The target was a polyketide cyclase from Planococcus.

Target sequence: MARAHQSIFIQAPIDEVFQFAKKPGNWTSFYNHLSKPEKIEGTGEAGTEVETVFSIVGLRFPVTINVVRCERSGEEGFWEGIITGSFIAHQKSHYRSMDGGTEAVFELEIDLPHSAFDRFTERLVYDRLERNTLRHTLENLKAACELER

Starting minibinder sequence: HNFTGGQRQAFRELEAAAEAEKQEVRDAEGLTAMEVLQIIVKLWRVAKRNLARIRRLGELTPAFYDAFTDRLFGLSDEIAEVYAEEEAKRNQ

The two are predicted to dock like this:
């Protein structure tokens, strides 16, 4: 239903941004809500499986992330991950080359248990994800990619 | 930054509810992270009630809304921190 989303412009070539972001070993350096992976099977391409801890509202939830899309085509890049375990969630990341840099758009949808959440409380979760999780994650990714230049 | 009396009462009610929830987490045995989230959601319902009251008073300004929700998220983090401290004690 509702999705958390944020975007940022990164002054770095799309190939550098996409290759950095897709590698699970790099995730903890910019995803501020993920711990260091406990297990990585794969290299970041579709089919990669990662066991880690996902933080929501300061609480730690063990999860498995399965990469289901990791594609670079033309001036775009697409990443998709399905999160399972303590909860079910879906993240999509879209990258677009423009103006000598890269626009990155991250979207995250979490399947919250309806027995515990109503529309108001669900909105608060997504507001927190946008403000604290996705915004900071994208700022960290921007900093990491621009520092290497 | 200069809030009305009604707005200030909303903050006081939020603070009091958060303190009660911190104690609920301290008193409980073996809570899961999902159970703690459900406790935090009770604080969010207190926030909802107060926002509705402030709207009825005609005092729901952008400045108040931003400050109130920022404090709500801060208090939510404090409750999660109490849980982390209790978990650390149990795992020693």
């Amino acid at each position: 239903m509702a999705r958390a989303h944020q975007s940022i412009f990164i002054q770095a070539p799309i190939d550098e941004v996409f290759q950095f972001a897709k590698k699970p070993g790099n995730w903890t350096s910019f995803y501020n809500h993920l711990s260091k992976p406990e297990k990585i099977e794969g290299t970041g391409e579709a089919g990669t499986e990662v066991e880690t801890v996902f933080s929501i509202v300061g609480l730690r939830f063990p999860v498995t992330i399965n990469v289901v899309r990791c594609e670079r085509s033309g001036e775009e890049g697409f990443w998709e991950g399905i999160i399972t375990g303590s909860f079910i969630a879906h993240q999509k990341s879209h990258y677009r080359s423009m103006d000598g840099g890269t626009e990155a758009v991250f979207e995250l949808e979490i399947d919250l248990p309806h027995s515990a959440f109503d529309r108001f409380t669900e909105r608060l979760v997504y507001d927190r994800l946008e403000r604290n999780t996705l915004r900071h994650t994208l700022e960290n990714l921007k900093a990491a990619c621009e520092l290497e230049r | 930054h200069n809030f009305t009396g009604g707005q200030r009462q909303a903050f006081r009610e939020l603070e009091a509810a958060a303190e009660a929830e911190k104690q609920e987490v301290r008193d409980a045995e073996g809570l899961t992270a999902m159970e703690v989230l459900q406790i935090i959601v009770k604080l969010w319902r207190v926030a909802k009630r107060n926002l509705a009251r402030i709207r009825r008073l005609g005092e729901l300004t952008p400045a108040f809304y931003d400050a109130f929700t920022d404090r709500l998220f801060g208090l939510s983090d404090e409750i999660a921190e109490v849980y982390a401290e209790e978990e650390a004690k149990r795992n020693q």

Nothing was measured in the laboratory; all structures and effects on binding are computed predictions.

## Trial 1: positions 36 and 44

Against the target, Val36→Ala with Trp44→Phe made for a better predicted binder, which became the incumbent. On the binder's second helix, Ala36 still packed against target Leu59. Phe44 kept the tryptophan's contacts with target Thr121 and Leu124 but lost Val57 and Val125. Binder Ser76 gained a hydrogen bond to the backbone of target Val57. Smaller side chains may have let the helices settle differently, though neither mutation could be credited alone.

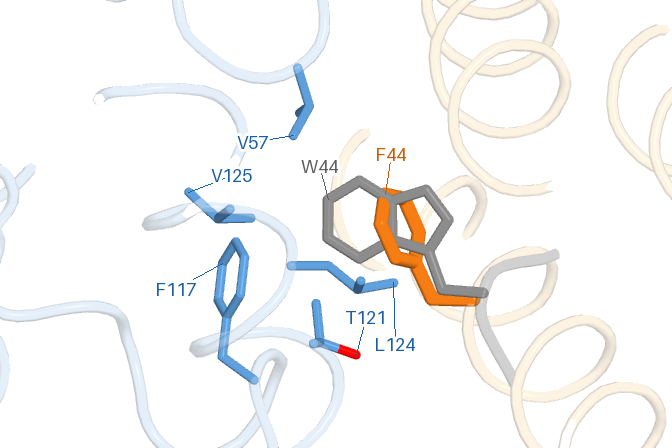
Binder Trp44→Phe (old side chain gray, new orange) beside target Val57, Phe117, Thr121, Leu124 and Val125 (blue). Here and below, any dashes link polar atoms that lie close in one sampled model; only those that persist from model to model count as bonds in the text.

## Trial 2: positions 73 and 80

Phe73→Asp with Ala80→Val, both on the binder's third helix, brought a predicted loss of affinity. Asp73 formed salt bridges with target Arg128 and Arg131 but gave up the ring's packing on Leu124 and Val125. Val80 retained target Gly58 and Leu59. Lost nonpolar contact, added bulk or both could have been responsible.

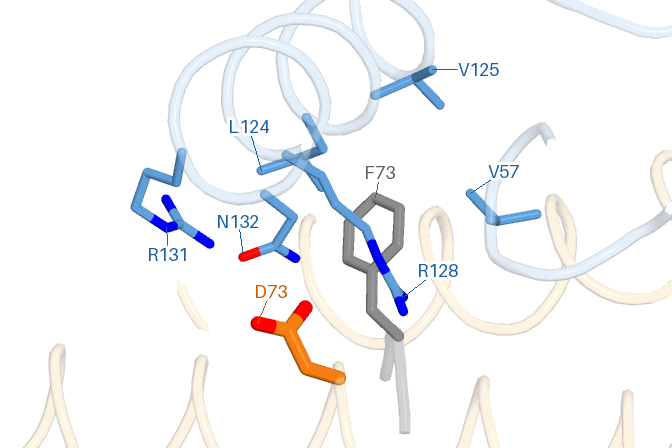
Binder Phe73→Asp near target Leu124, Val125, Arg128 and Arg131.

## Trial 3: position 44

For the Phe44→His variant, the modelled interface bound far worse. Histidine kept target Thr121 but lost Leu124, and binder Ser76 lost its hydrogen bond. A polar ring probably suited this largely hydrophobic patch poorly.

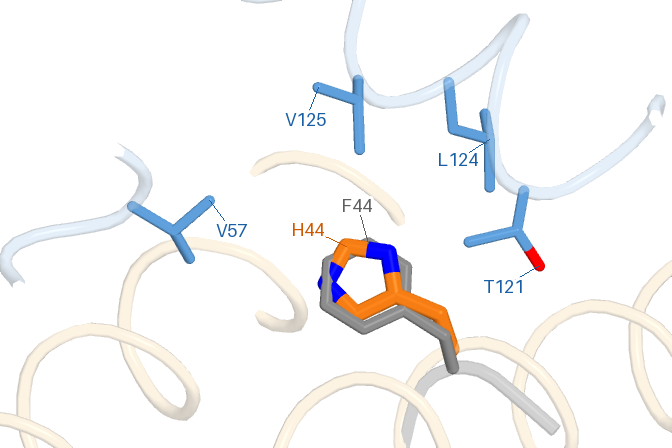
Binder Phe44→His near target Val57, Thr121, Leu124 and Val125.

## Trial 4: positions 38 and 80

Gln38→Met with Ala80→Ile was expected to lower affinity sharply. Binder Gln38 had only grazed target Ala116, while Ala80 had rested against target Gly58 and Leu59. The variant could not be placed reliably on the target, so crowding at that loop remained a conjecture.

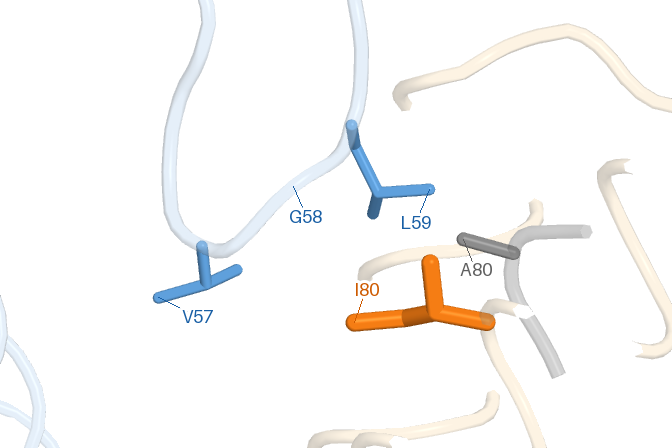
Binder Ala80→Ile with target Val57, Gly58 and Leu59.

## Trial 5: positions 33 and 36

Ala33→Tyr with Ala36→Tyr made for a much worse predicted binder. Tyr33 stayed on target Phe61, while Tyr36 traded packing on target Leu59 for a hydrogen bond to the Gly58 backbone. Binder Ala80 and Tyr83 also lost Leu59, suggesting that the added bulk disturbed the fit around it.

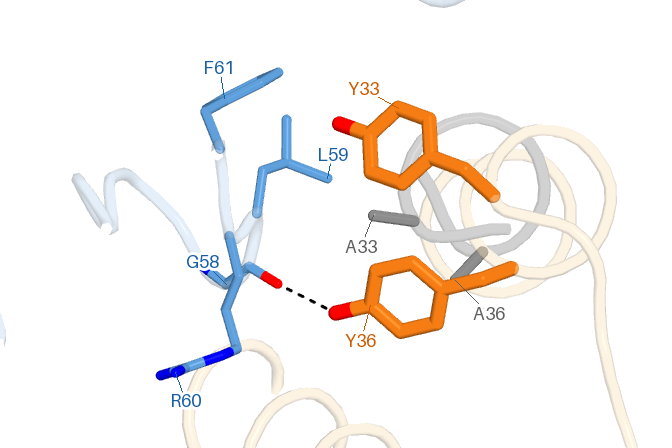
Binder Ala33→Tyr and Ala36→Tyr beside target Gly58, Leu59, Arg60 and Phe61.

## Trial 6: position 73

Phe73→Leu brought a large computed loss of affinity. The ring had packed on target Leu124, Val125 and Arg128, whereas leucine merely brushed Arg128 and Arg131. Hydrophobicity apparently did not suffice without the ring's reach and broad face.

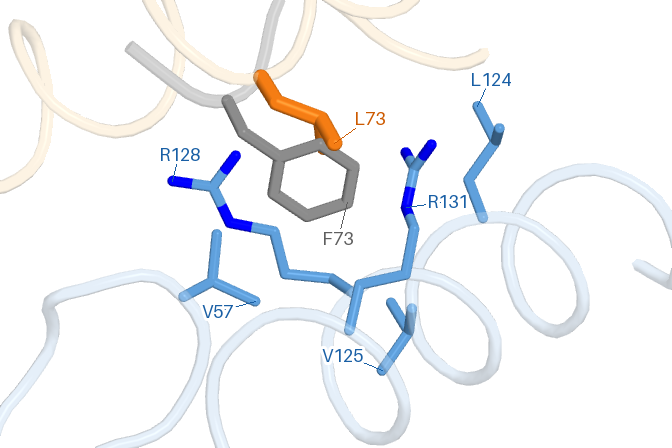
Binder Phe73→Leu near target Leu124, Val125, Arg128 and Arg131.

## Trial 7: position 47

For the Ala47→Gly variant, predicted binding was weaker. A faint contact with target Phe120 vanished, and binder Phe44 and Phe73 lost target Leu124 and Val125, respectively. Glycine's flexibility may have loosened the second helix here.

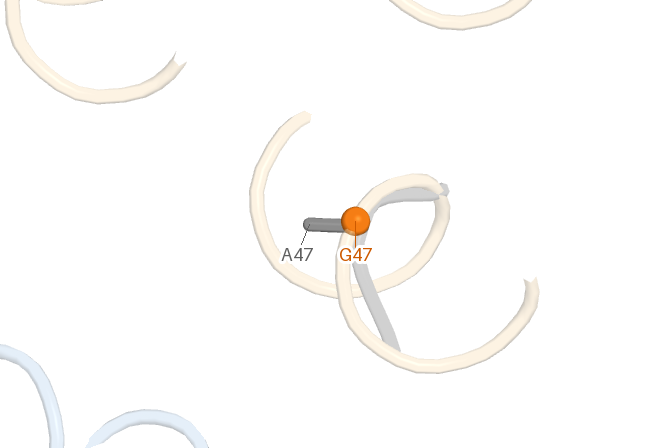
Binder Ala47→Gly, with no target residue near enough to draw.

## Trial 8: position 80

Ala80→Lys in the binder was expected to lower affinity greatly. No dependable arrangement of the complex emerged, so the new contacts were unknown. Alanine's seat against target Gly58 and Leu59 probably offered little room for a long, charged side chain.

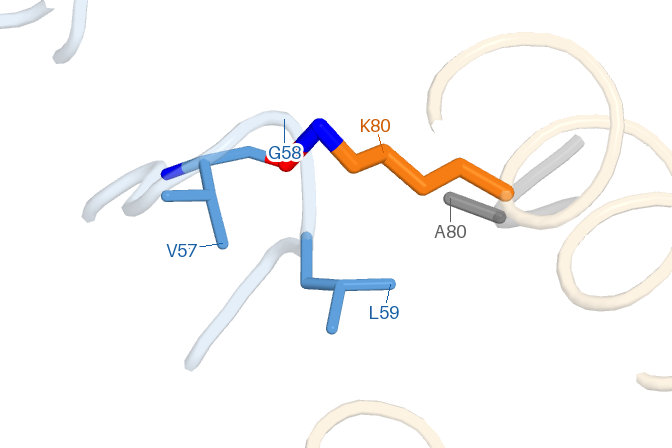
Binder Ala80→Lys with target Val57, Gly58 and Leu59.

## Trial 9: positions 48 and 73

Lys48→Arg with Phe73→Gln made for a far weaker modelled binder. Arg48 kept target Phe120 but lacked lysine's salt bridge to Asp118. Gln73 hydrogen-bonded to target Arg128 but lost Leu124 and Val125. This echoed the earlier replacements of Phe73, although either mutation could have contributed.

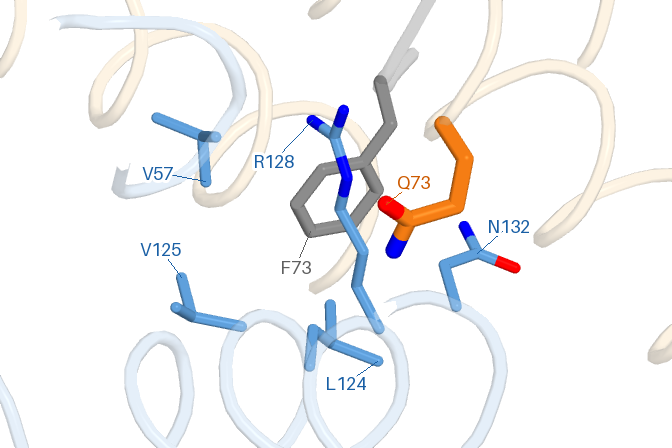
Binder Phe73→Gln near target Leu124, Val125, Arg128 and Asn132.

## Trial 10: position 41

Val41→Gly brought a large predicted gain in affinity and joined the incumbent. Valine had packed on target Ala116; glycine only skimmed Ala116 and Phe117. However, binder Leu37 gained target Phe61 and Pro113, and binder Gln38 gained target Ser115. Removing the side chain probably let its neighbours approach these loops more closely.

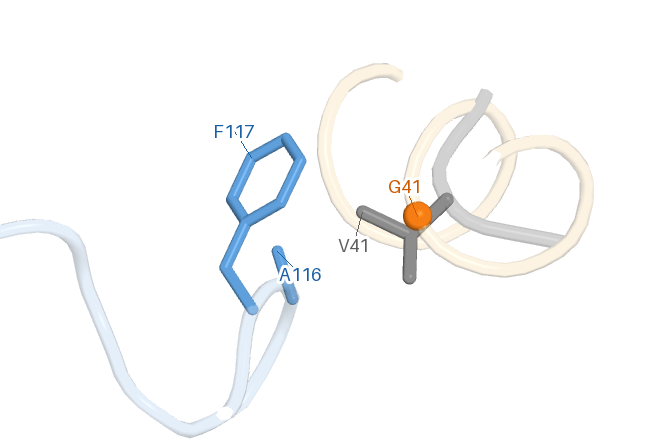
Binder Val41→Gly opposite target Ala116 and Phe117.

## Trial 11: position 37

For the Leu37→Tyr variant, the modelled interface bound worse. Tyrosine retained most of leucine's partners but exchanged target Pro113 for Val57, and binder Phe44 lost target Val125. Despite new polar contacts elsewhere, the larger ring may have upset a close fit.

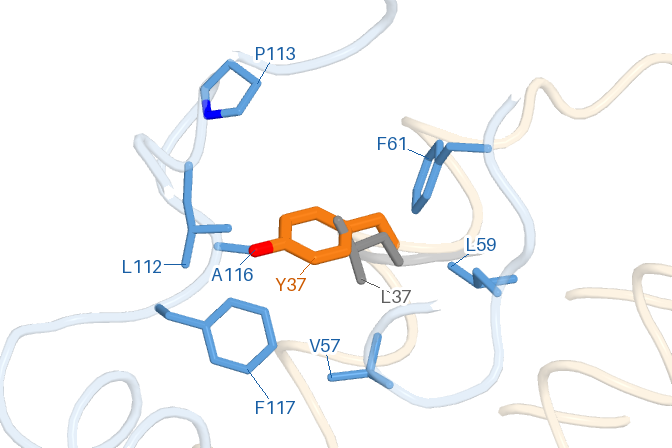
Binder Leu37→Tyr among target Val57, Leu59, Phe61, Pro113 and Phe117.

## Trial 12: positions 33 and 48

Ala33→Leu with Lys48→Val was expected to raise affinity, and both were carried forward. Leu33 added target Leu59 to the existing Phe61 contact. Val48 kept target Phe120 and added Thr121 and Leu124. Both extended nonpolar packing, a plausible source of the gain, but their shares were not separated.

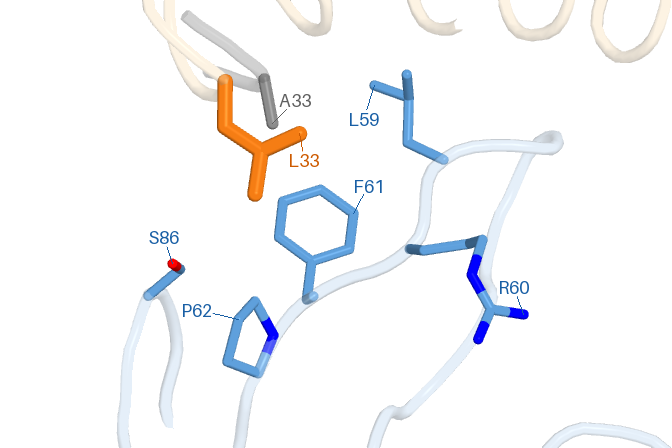
Binder Ala33→Leu near target Leu59, Phe61 and Pro62.

## Trial 13: positions 33 and 73

Leu33→Phe with Phe73→Glu made for a worse predicted binder. Phe33 kept target Phe61 but shifted from Leu59 to Pro62. Glu73 formed a salt bridge with target Arg128 and a hydrogen bond to Asn132 while losing Leu124. The new contacts apparently did not repay the packing lost on the target's leucines.

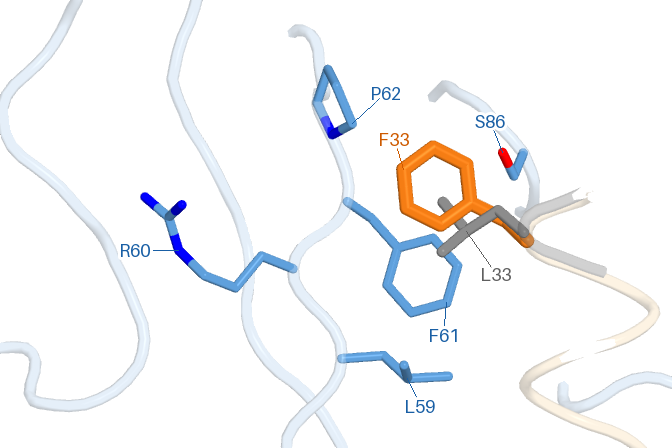
Binder Leu33→Phe near target Leu59, Phe61 and Pro62.

## Trial 14: positions 38 and 44

Gln38→His with Phe44→Ile brought little change in computed affinity, so the incumbent stood. Like glutamine, His38 hydrogen-bonded to target Ser115, now through its backbone. Ile44 held target Thr121 and Leu124 but lost Val57, Phe117 and Val125. Binder Phe73 picked up target Val57 and Val125, perhaps compensating.

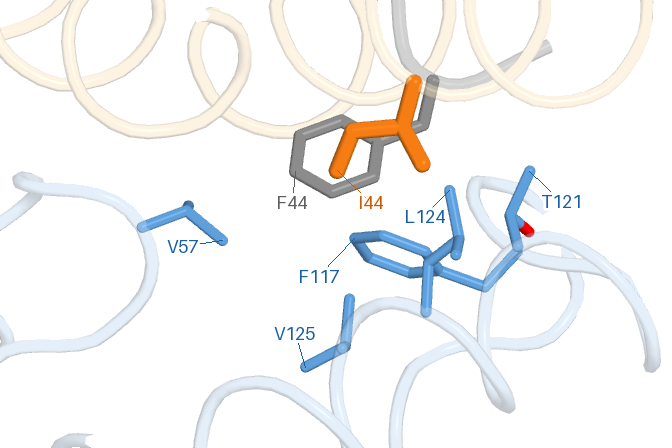
Binder Phe44→Ile beside target Val57, Phe117, Thr121, Leu124 and Val125.

## Trial 15: position 76

For the Ser76→Leu variant, predicted binding was far weaker. Lacking a hydroxyl, leucine could not hydrogen-bond to the backbone of target Val57, and it scarcely touched that loop. Binder Phe73 also lost target Leu124. The site seemed to need a small, polar residue.

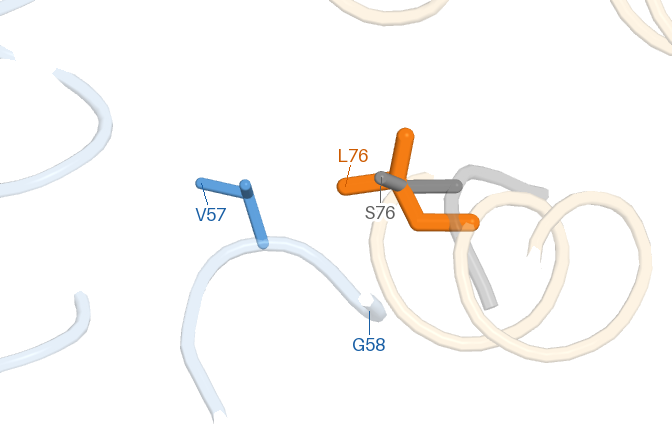
Binder Ser76→Leu beside target Val57 and Gly58.

## Trial 16: positions 38 and 77

Gln38→Met with Asp77→Asn was expected to leave affinity about the same, and neither was kept. Met38 preserved packing on target Ser115 and Ala116 without glutamine's hydrogen bond. Asn77 hydrogen-bonded to the backbone of target Gly58, a residue aspartate had only grazed. Methionine's apparent tolerance here pointed to Ala80→Ile as the likelier liability in trial 4.

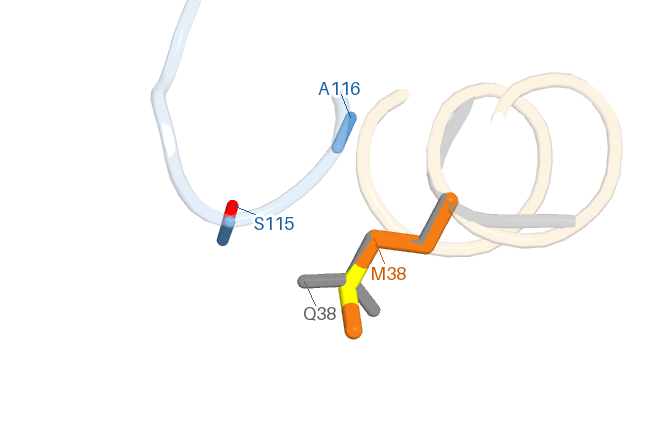
Binder Gln38→Met beside target Ser115 and Ala116.

## Trial 17: positions 76 and 77

Ser76→Leu with Asp77→Met made for a much worse predicted binder. Neither new side chain held a consistent target contact, so the hydrogen bond to target Val57 was again lost. Binder Leu33 and Leu37 shed packing too. Given trial 15, Ser76→Leu may have been enough to explain the decline.

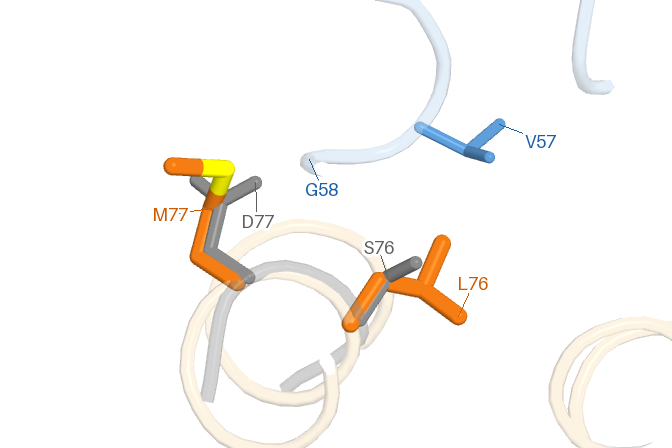
Binder Ser76→Leu and Asp77→Met with target Val57 and Gly58.

## The final design

The best design was the incumbent from trial 12, carrying Ala33→Leu, Val36→Ala, Val41→Gly, Trp44→Phe and Lys48→Val. Its interface was modelled with confidence, and it was predicted to bind far better than the start.

Final sequence: HNFTGGQRQAFRELEAAAEAEKQEVRDAEGLTLMEALQIIGKLFRVAVRNLARIRRLGELTPAFYDAFTDRLFGLSDEIAEVYAEEEAKRNQ

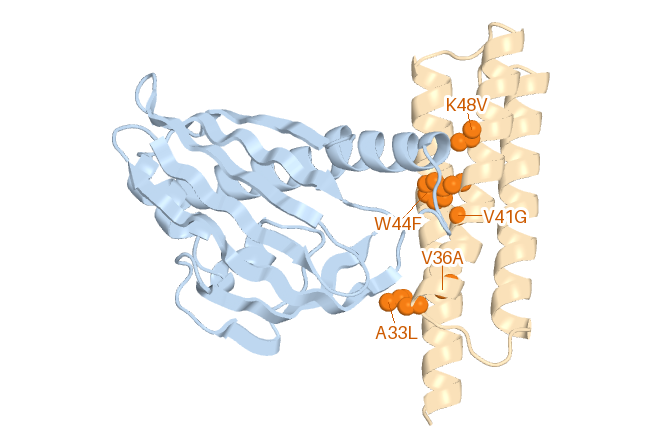
The final complex, with the target pale blue, the binder pale orange and side chains differing from the start as orange spheres.

The predictions favored hydrophobic coverage of two target regions. Binder Leu33 and Leu37 covered the loop bearing target Leu59 and Phe61, supported by binder Met34, Ala36, Ile40 and Tyr83. Binder Phe44, Val48 and Phe73 covered the target helix from Phe120 to Arg128. Position 44 appeared to need a nonpolar side chain, and position 73 did best with its aromatic ring.

Close to the target's loops, the predictions favored small binder residues: glycine at 41, alanine at 80 and serine at 76, with its hydrogen bond to the target backbone. Binder position 38 seemed more permissive. The changes to avoid were bulk at 76 or 80, tyrosine at 37 or at both 33 and 36, histidine at 44, glycine at 47, and trading the ring at 73 for leucine or a polar contact.